User: The target is the CRISPR system Cms protein Csm2, from the Bacteroidota/Chlorobiota group.

Target sequence: MENLDIIKAEALIEEAKNKGKAFAEKEIKTNQIRNFFGAVVLIKNDMLSMNEFNFSMIEPKLVLLKPKLAYAAGRQKKVEDFKTFMDDAIDAVLKANDKEKAVKNFFNLIESVVAYHKYYGGD

Starting minibinder sequence: SEELQREVERQENELRAENARRLAEIKADHDADPDPGSDEAQDRFIDRVAKAIVEYNEALLRLYRAAQ

Folding the sequences together gives this model.
């Protein structure tokens, strides 16, 4: 995954649309990814409640998504592509120079992927 | 041109503000649900949020493509 701190809005939306559609076509169900959407929203709410952006408060919450993704993918092979996408997105945040911009783009990306997945019929 | 760029930014801001208002309304309706933790309430919430985000993103894509 490219640098999430410098990605343009159009490219981010197109990536989210393509991934959401692909996950729906692979029959990944909304209930299989709902917990991760909820977890991302909680992390976003934590960031929005900060007086100042502090990546050290965000980083462990992002990293702790990875074992949950691995567990879900171990139970359901269909989830493996979603796990790989999420891992790559988390790593892109961890590697980014501008952490705040990367984290904001990460939230936009994941929320949009889930929205397009639901839109394209990912029951 | 600078004029086109300013117009794109103005329209981006309008779309963002409308999406924020729409999401706030969806959240308020969800919080007012008699059982907001139920599977049915959560599914309705996610459906409405997903539709709002897709419509906002598609409007942004149309705007960016028209400006190119």
């Amino acid at each position: 995954m490219e640098n999430l701190d410098i990605i343009k809005a159009e490219a981010l939306i197109e990536e989210a649309k393509n991934k959401g559609k692909a996950f729906a076509e692979k029959e990944i169900k909304t209930n299989q990814i709902r917990n991760f959407f909820g977890a991302v929203v909680l992390i976003k709410n934590d960031m929005l409640s900060m007086n100042e952006f502090n990546f050290s408060m965000i980083e462990p919450k992002l990293v702790l998504l990875k074992p949950k993704l691995a567990y879900a993918a171990g139970r359901q092979k269909k989830v493996e592509d979603f796990k790989t996408f999420m891992d790559d997105a988390i790593d892109a945040v961890l590697k980014a120079n501008d952490k705040e911009k990367a984290v904001k783009n990460f939230f936009n990306l994941i929320e949009s992927v889930v929205a397009y997945h639901k839109y394209y019929g990912g029951d | 041109s600078e004029e086109l760029q300013r117009e794109v930014e103005r329209q981006e801001n309008e779309l963002r503000a409308e999406n924020a208002r729409r999401l706030a309304e969806i959240k308020a309706d969800h919080d007012a649900d008699p059982d907001p933790g139920s599977d049915e309430a959560q599914d309705r919430f996610i459906d409405r949020v997903a539709k709002a985000i897709v419509e906002y993103n598609e409007a942004l894509l149309r705007l960016y493509r028209a400006a190119q």

Every structure and binding outcome here is computed, and none is measured.

Does the binder's Asp47Gln variant still hold onto the target as well as the start?

Model: No, it is predicted to hold on less well. Asp47, on the binder's second helix, forms a salt bridge with target Lys118. Glutamine is uncharged and only grazes that lysine, so the likely cost is a lost interaction with little to replace it. The starting sequence remains the working design.

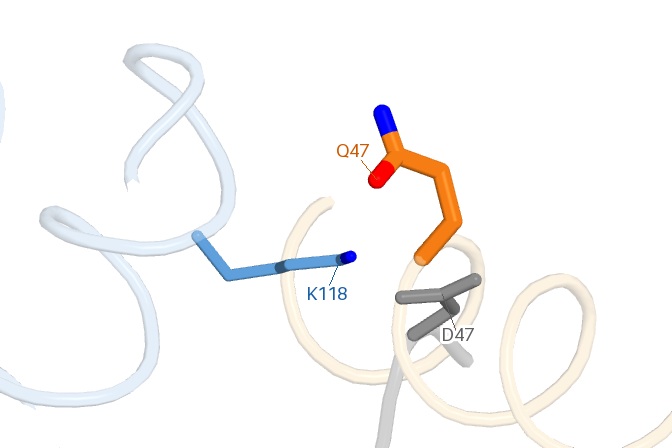
Asp47Gln beside target Lys118, with the old side chain in gray, the new one in orange and the target's residues in blue. In every panel, a dashed line is a polar contact in that particular model; the text goes by what most predictions agree on, which may be fewer bonds.

User: How would you classify the effect of Leu61Ile on affinity: enhancing, neutral or detrimental?

Model: Detrimental, in the prediction. Both side chains lie against target Glu10 and Ile13 from the second helix. Elsewhere, binder Gln68 loses its hydrogen bond to target Glu10, while binder Asp39 and Gln42 pick up target Arg34, and binder Ile46 reaches target Thr30. Isoleucine branches closer to the backbone and may shift how the helix sits, though the contacts don't settle the cause. Leu61 stays.

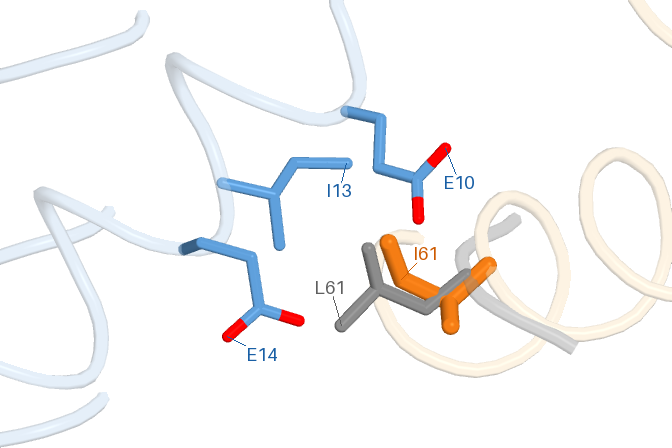
Leu61Ile with target Glu10, Ile13 and Glu14.

User: Where does Asn57Ser stand relative to the working design?

Model: Far behind it in predicted binding. Asn57, on the second helix, rests against target Ile13 and Tyr116 and hydrogen-bonds to Ser112. Serine keeps the packing but loses that bond, and binder Gln68 lets go of target Glu10. The shorter side chain probably cannot reproduce asparagine's fit, so Asn57 is kept.

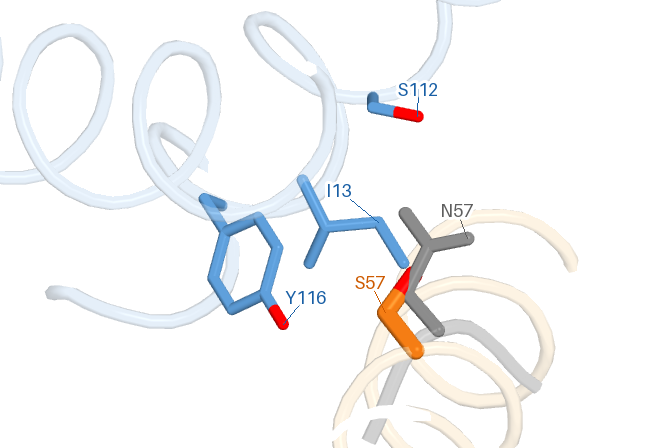
Asn57Ser with target Ile13, Ser112 and Tyr116.

User: With Glu58Val, does the binder hold on as well as before?

Model: No, predicted binding is much weaker. Glu58, on the second helix, makes a salt bridge with target Lys17 and a hydrogen bond to Tyr116. The variant has no reliable bound arrangement, so its contacts can't be described. Valine's small nonpolar side chain can supply neither interaction, which plausibly explains the drop. Glu58 stays.

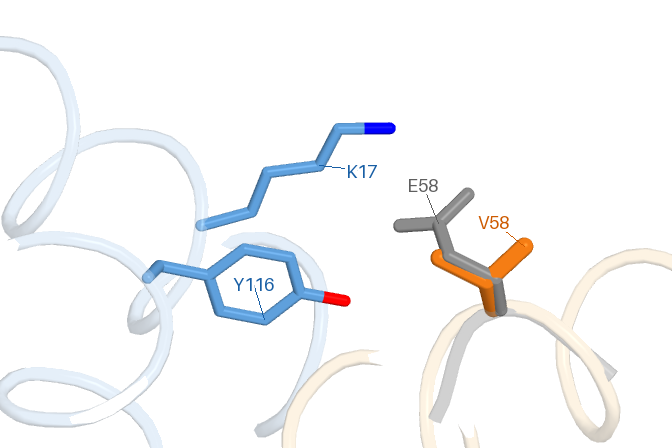
Glu58Val, laid onto the earlier design's pose, with target Lys17 and Tyr116.

User: Is Ile46Phe enhancing, neutral or detrimental?

Model: Enhancing, by computed affinity. Ile46, on the second helix, leans on target Arg34. Phenylalanine keeps that contact and also reaches target Phe37. The larger aromatic ring probably covers nonpolar surface that isoleucine leaves open. Ile46Phe is carried into the working design.

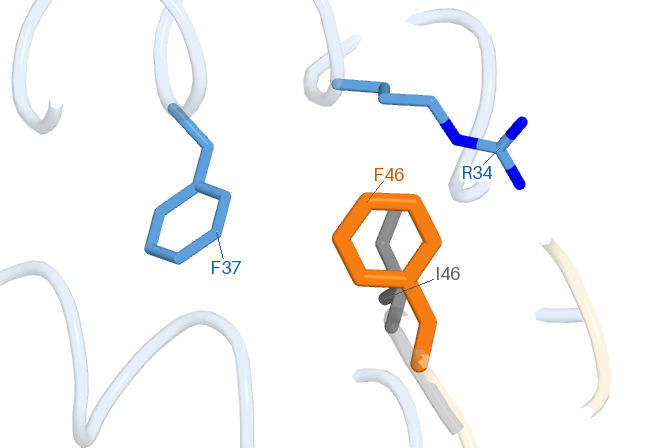
Ile46Phe with target Arg34 and Phe37.

User: Where does Asn57Phe place against this updated working design?

Model: Far behind in modelled binding. Asparagine fits against target Ile13 and Tyr116 while bonding to Ser112, whereas the phenylalanine variant cannot be placed on the target with confidence. The ring cannot make that hydrogen bond and may be too bulky for the site. The working design is unchanged.

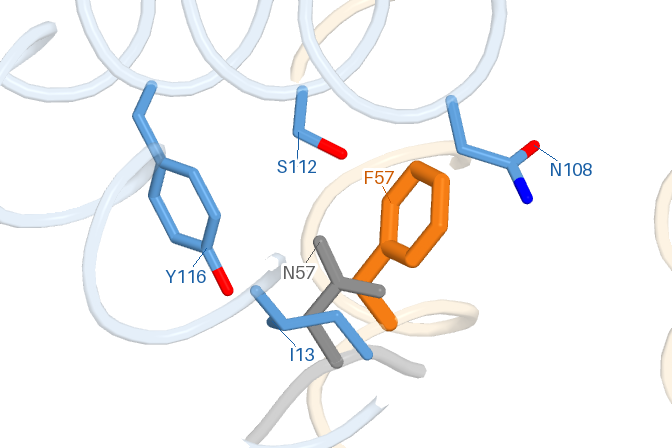
Asn57Phe with target Ile13, Asn108, Ser112 and Tyr116.

User: Does the Leu23Arg variant keep its hold on the target?

Model: Yes, and it is predicted to hold even better. Leu23 sits on the binder's first helix and has no consistent contact with the target. Arginine comes near target Lys44, a like charge that would ordinarily be unfavorable, while binder Ile53 gains packing against target Glu111 and Ser112. The benefit may be indirect, since the arginine's own contacts don't explain it. Leu23Arg joins Ile46Phe in the working design.

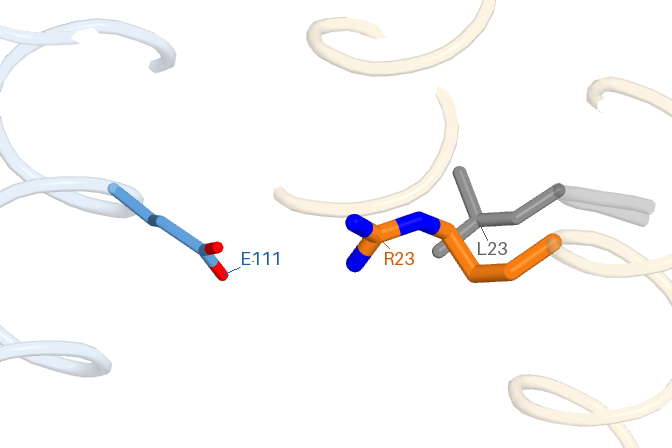
Leu23Arg with target Glu111.

User: How would you classify Val54Phe?

Model: Neutral for predicted affinity. Val54, on the second helix, touches target Ala115, Tyr116 and Tyr119. Phenylalanine keeps the tyrosines but gives up Ala115. There seems to be room for a ring, though anything it adds against the tyrosines may be offset by the lost contact. Val54 stays.

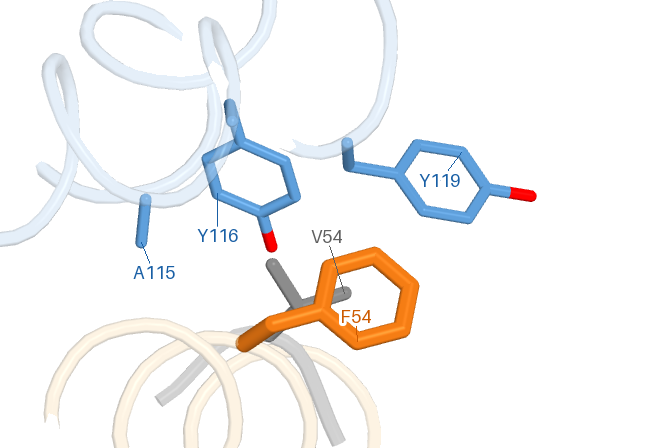
Val54Phe with target Ala115, Tyr116 and Tyr119.

User: And where does Val54Ile stand?

Model: About level with the working design in computed binding. Isoleucine meets target Ala115, Tyr116 and Tyr119 just as valine does, while binder Asn57 loses its packing against Tyr116. This patch appears to accept hydrophobic side chains of several sizes without rewarding extra bulk. The substitution is not carried forward.

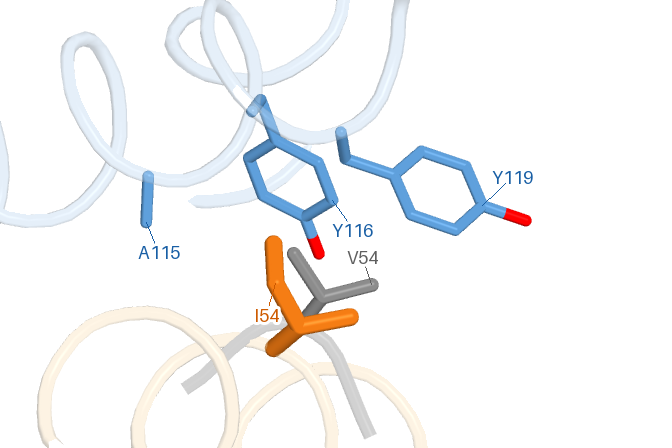
Val54Ile with target Ala115, Tyr116 and Tyr119.

User: Does Tyr64Arg hold on as well as the working design?

Model: No, it is expected to hold less well. Tyr64, late in the second helix, lies against target Ala9 and Glu10. Arginine keeps contact with Glu10 and adds a salt bridge to it, but leaves Ala9. Binder Leu60 also loses target Ile13, and binder Gln68 loses its hydrogen bond to Glu10. The new charge pair apparently cannot make up for the packing that the ring supports. Tyr64 stays.

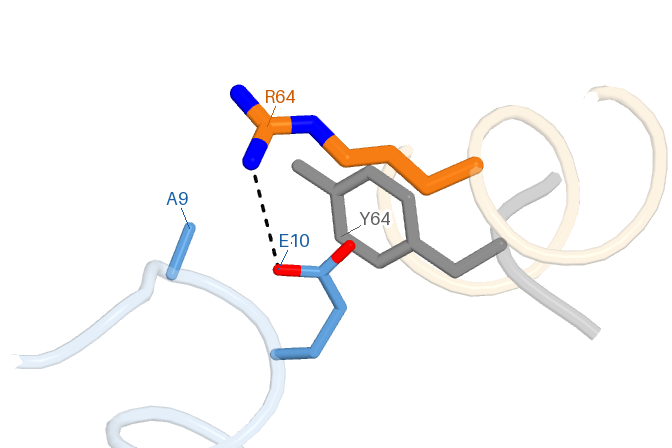
Tyr64Arg with target Ala9 and Glu10.

User: Is the effect of Ala50Leu enhancing, neutral or detrimental?

Model: Enhancing, according to the prediction. In the working design, Ala50 on the second helix touches only target Ala115. Leucine extends to Phe37, Val114 and Lys118 as well, probably filling space that a methyl group leaves empty. Binder Ile53 gains target Phe37 and binder Gln42 gains a backbone hydrogen bond with target Arg34, although binder Phe46 loses touch with Lys118. Ala50Leu is added to the working design.

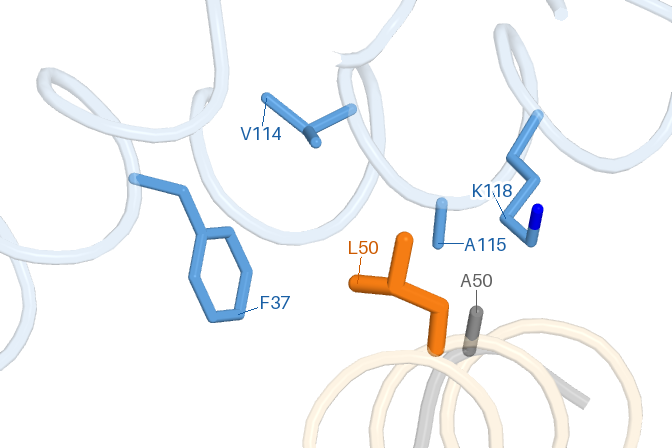
Ala50Leu with target Phe37, Val114, Ala115 and Lys118.

User: How does Arg65Glu rank against that design?

Model: Roughly level in predicted binding. Arg65, near the end of the second helix, forms a salt bridge with target Glu14 but also sits near the positive charge of Lys17. Glutamate makes no lasting contact with the target. Losing an attraction and a repulsion together may leave little net change. Arg65 is retained.

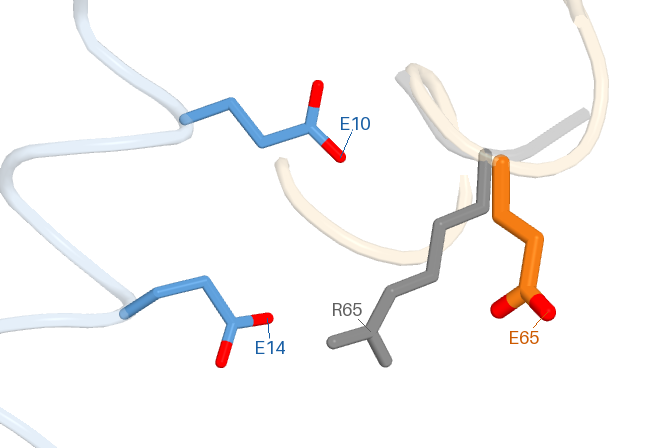
Arg65Glu with target Glu10 and Glu14.

User: Does the Asp47Trp variant still hold on as well?

Model: Yes, about as well in the prediction. Asp47 both packs against target Lys118 and pairs with its charge. Tryptophan keeps only the packing, and binder Phe46 loses target Val114. A broad ring lying along the lysine may compensate for the salt bridge in a way that glutamine does not, though those substitutions are made in different working designs. Asp47 stays.

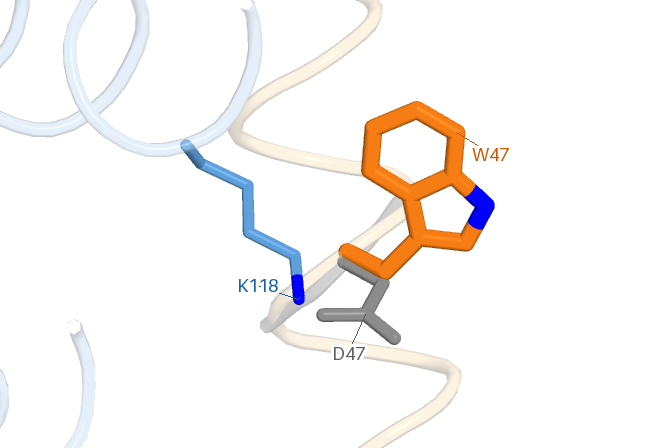
Asp47Trp with target Lys118.

User: Which class does Asn57Pro fall into?

Model: Detrimental, with a large fall in predicted affinity. Asparagine's contacts with target Ile13, Ser112 and Tyr116 give way to a complex too uncertain to interpret. Proline lacks both the side-chain amide and the backbone NH that a helix relies on, so it may distort the second helix as well as removing the bond to Ser112. Asn57 stays.

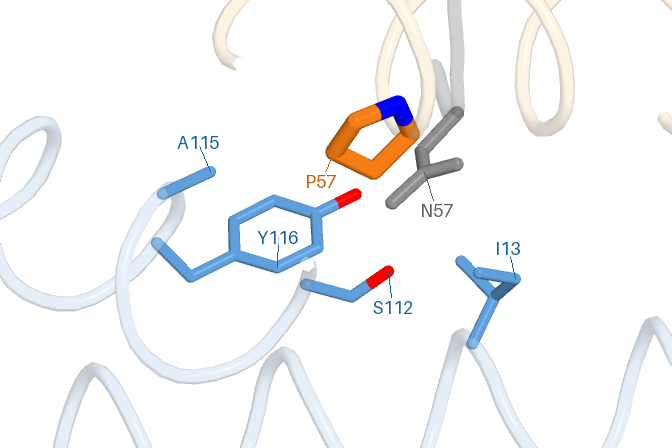
Asn57Pro with target Ile13, Ser112, Ala115 and Tyr116.

User: Where does Asp43Glu stand relative to the working design?

Model: About level in modelled binding. Asp43, early in the second helix, forms a salt bridge with target Arg34. The longer glutamate keeps the negative charge but only brushes the arginine. That suggests this particular bridge contributes little, or that a looser attraction is enough. The working design keeps Asp43.

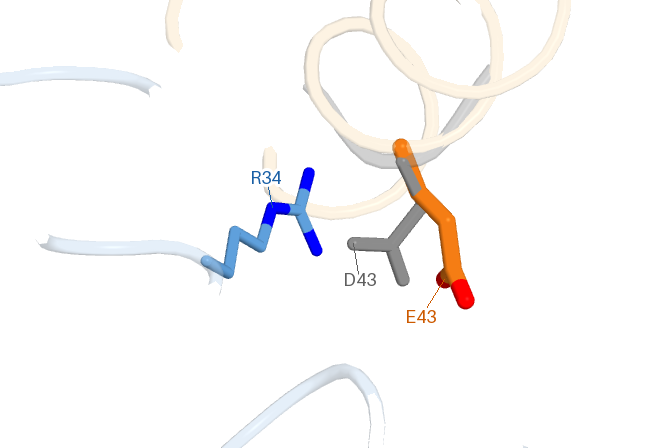
Asp43Glu with target Arg34.

User: With Ile53His, is the hold as good as before?

Model: No, it is predicted to be far weaker. Ile53, on the second helix, nestles against target Phe37, Glu111, Ser112 and Ala115. Histidine keeps Ser112 and Ala115 and adds a hydrogen bond to the serine, but loses Phe37 and Glu111. Binder Gln42 also loses its backbone bond with target Arg34, and binder Phe46 loses target Val114. A polar ring seems a poor replacement for hydrophobic packing here, and Ile53 stays.

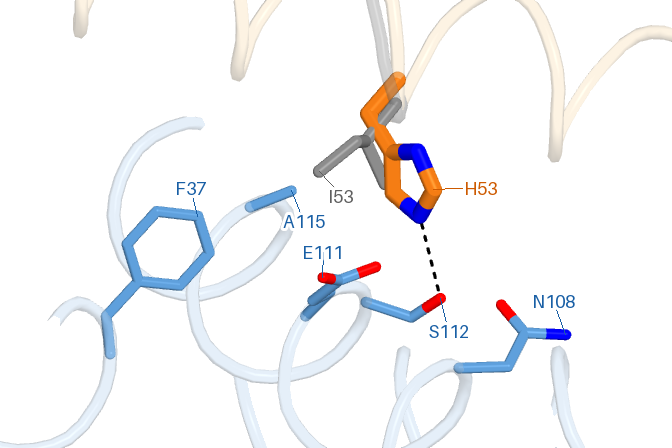
Ile53His with target Phe37, Asn108, Glu111, Ser112 and Ala115.

User: How would you classify Asn57Trp?

Model: Strongly detrimental to computed affinity. Like asparagine, tryptophan touches target Ile13 and Tyr116 and hydrogen-bonds to Ser112, and it adds packing against Asn108 and Ser112. However, binder Gln42, Phe46 and Ile53 lose their contacts with target Arg34, Val114 and Phe37, respectively. The large ring may push the helix out of position, suggesting that the hydrogen bond is not enough unless the side chain also fits. Asn57 is kept.

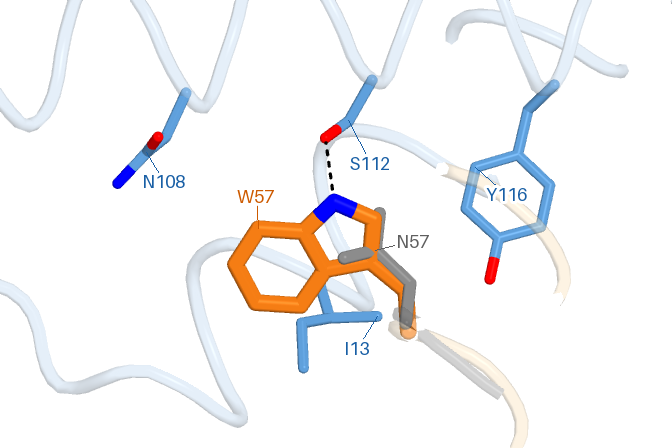
Asn57Trp with target Ile13, Asn108, Ser112 and Tyr116.

User: Which design ranks highest overall?

Model: The Leu23Arg/Ile46Phe/Ala50Leu variant. It is predicted to bind far better than the start, and its interface is modelled with confidence.

Its sequence is: SEELQREVERQENELRAENARRRAEIKADHDADPDPGSDEAQDRFFDRVLKAIVEYNEALLRLYRAAQ

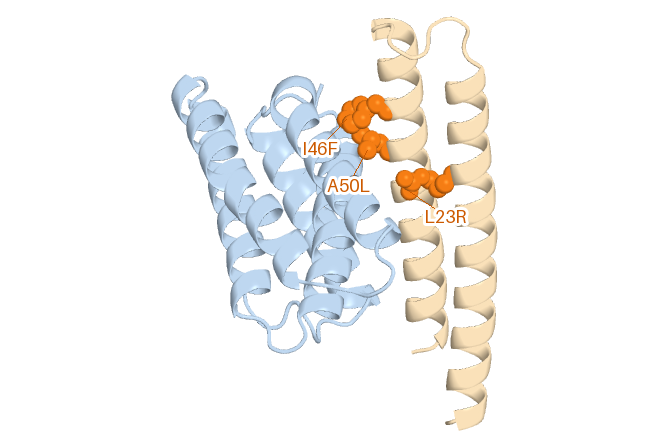
The whole final complex, with the target in pale blue, the binder in pale orange and the Leu23Arg/Ile46Phe/Ala50Leu side chains as orange spheres.

User: What does this target want from a binder?

Model: The predictions favor a helix that lays well-fitted hydrophobic side chains along the target's helices. Binder Phe46, Leu50 and Ile53 gather around target Phe37, Val114 and Ala115, with phenylalanine preferred to isoleucine at 46 and leucine to alanine at 50. Binder position 54 accepts valine, isoleucine or phenylalanine against the target's tyrosines. Farther along, binder Leu61 and Tyr64 are favored over the patch formed by target Ala9, Glu10 and Ile13.

Among polar residues, the predictions favor binder Asn57, a compact hydrogen-bond partner for target Ser112, and binder Glu58, which engages target Lys17 and Tyr116. Binder position 47 appears to need firm contact with target Lys118, through either charge or packing. The salt bridges from binder positions 43 and 65 seem less important, and arginine is favored at 23 for reasons the contacts leave unclear.

The largest predicted losses come from serine, proline or a large aromatic ring at binder position 57, valine at 58 and histidine at 53, so those are the first to avoid. Glutamine at 47, isoleucine at 61 and arginine at 64 are also disfavored.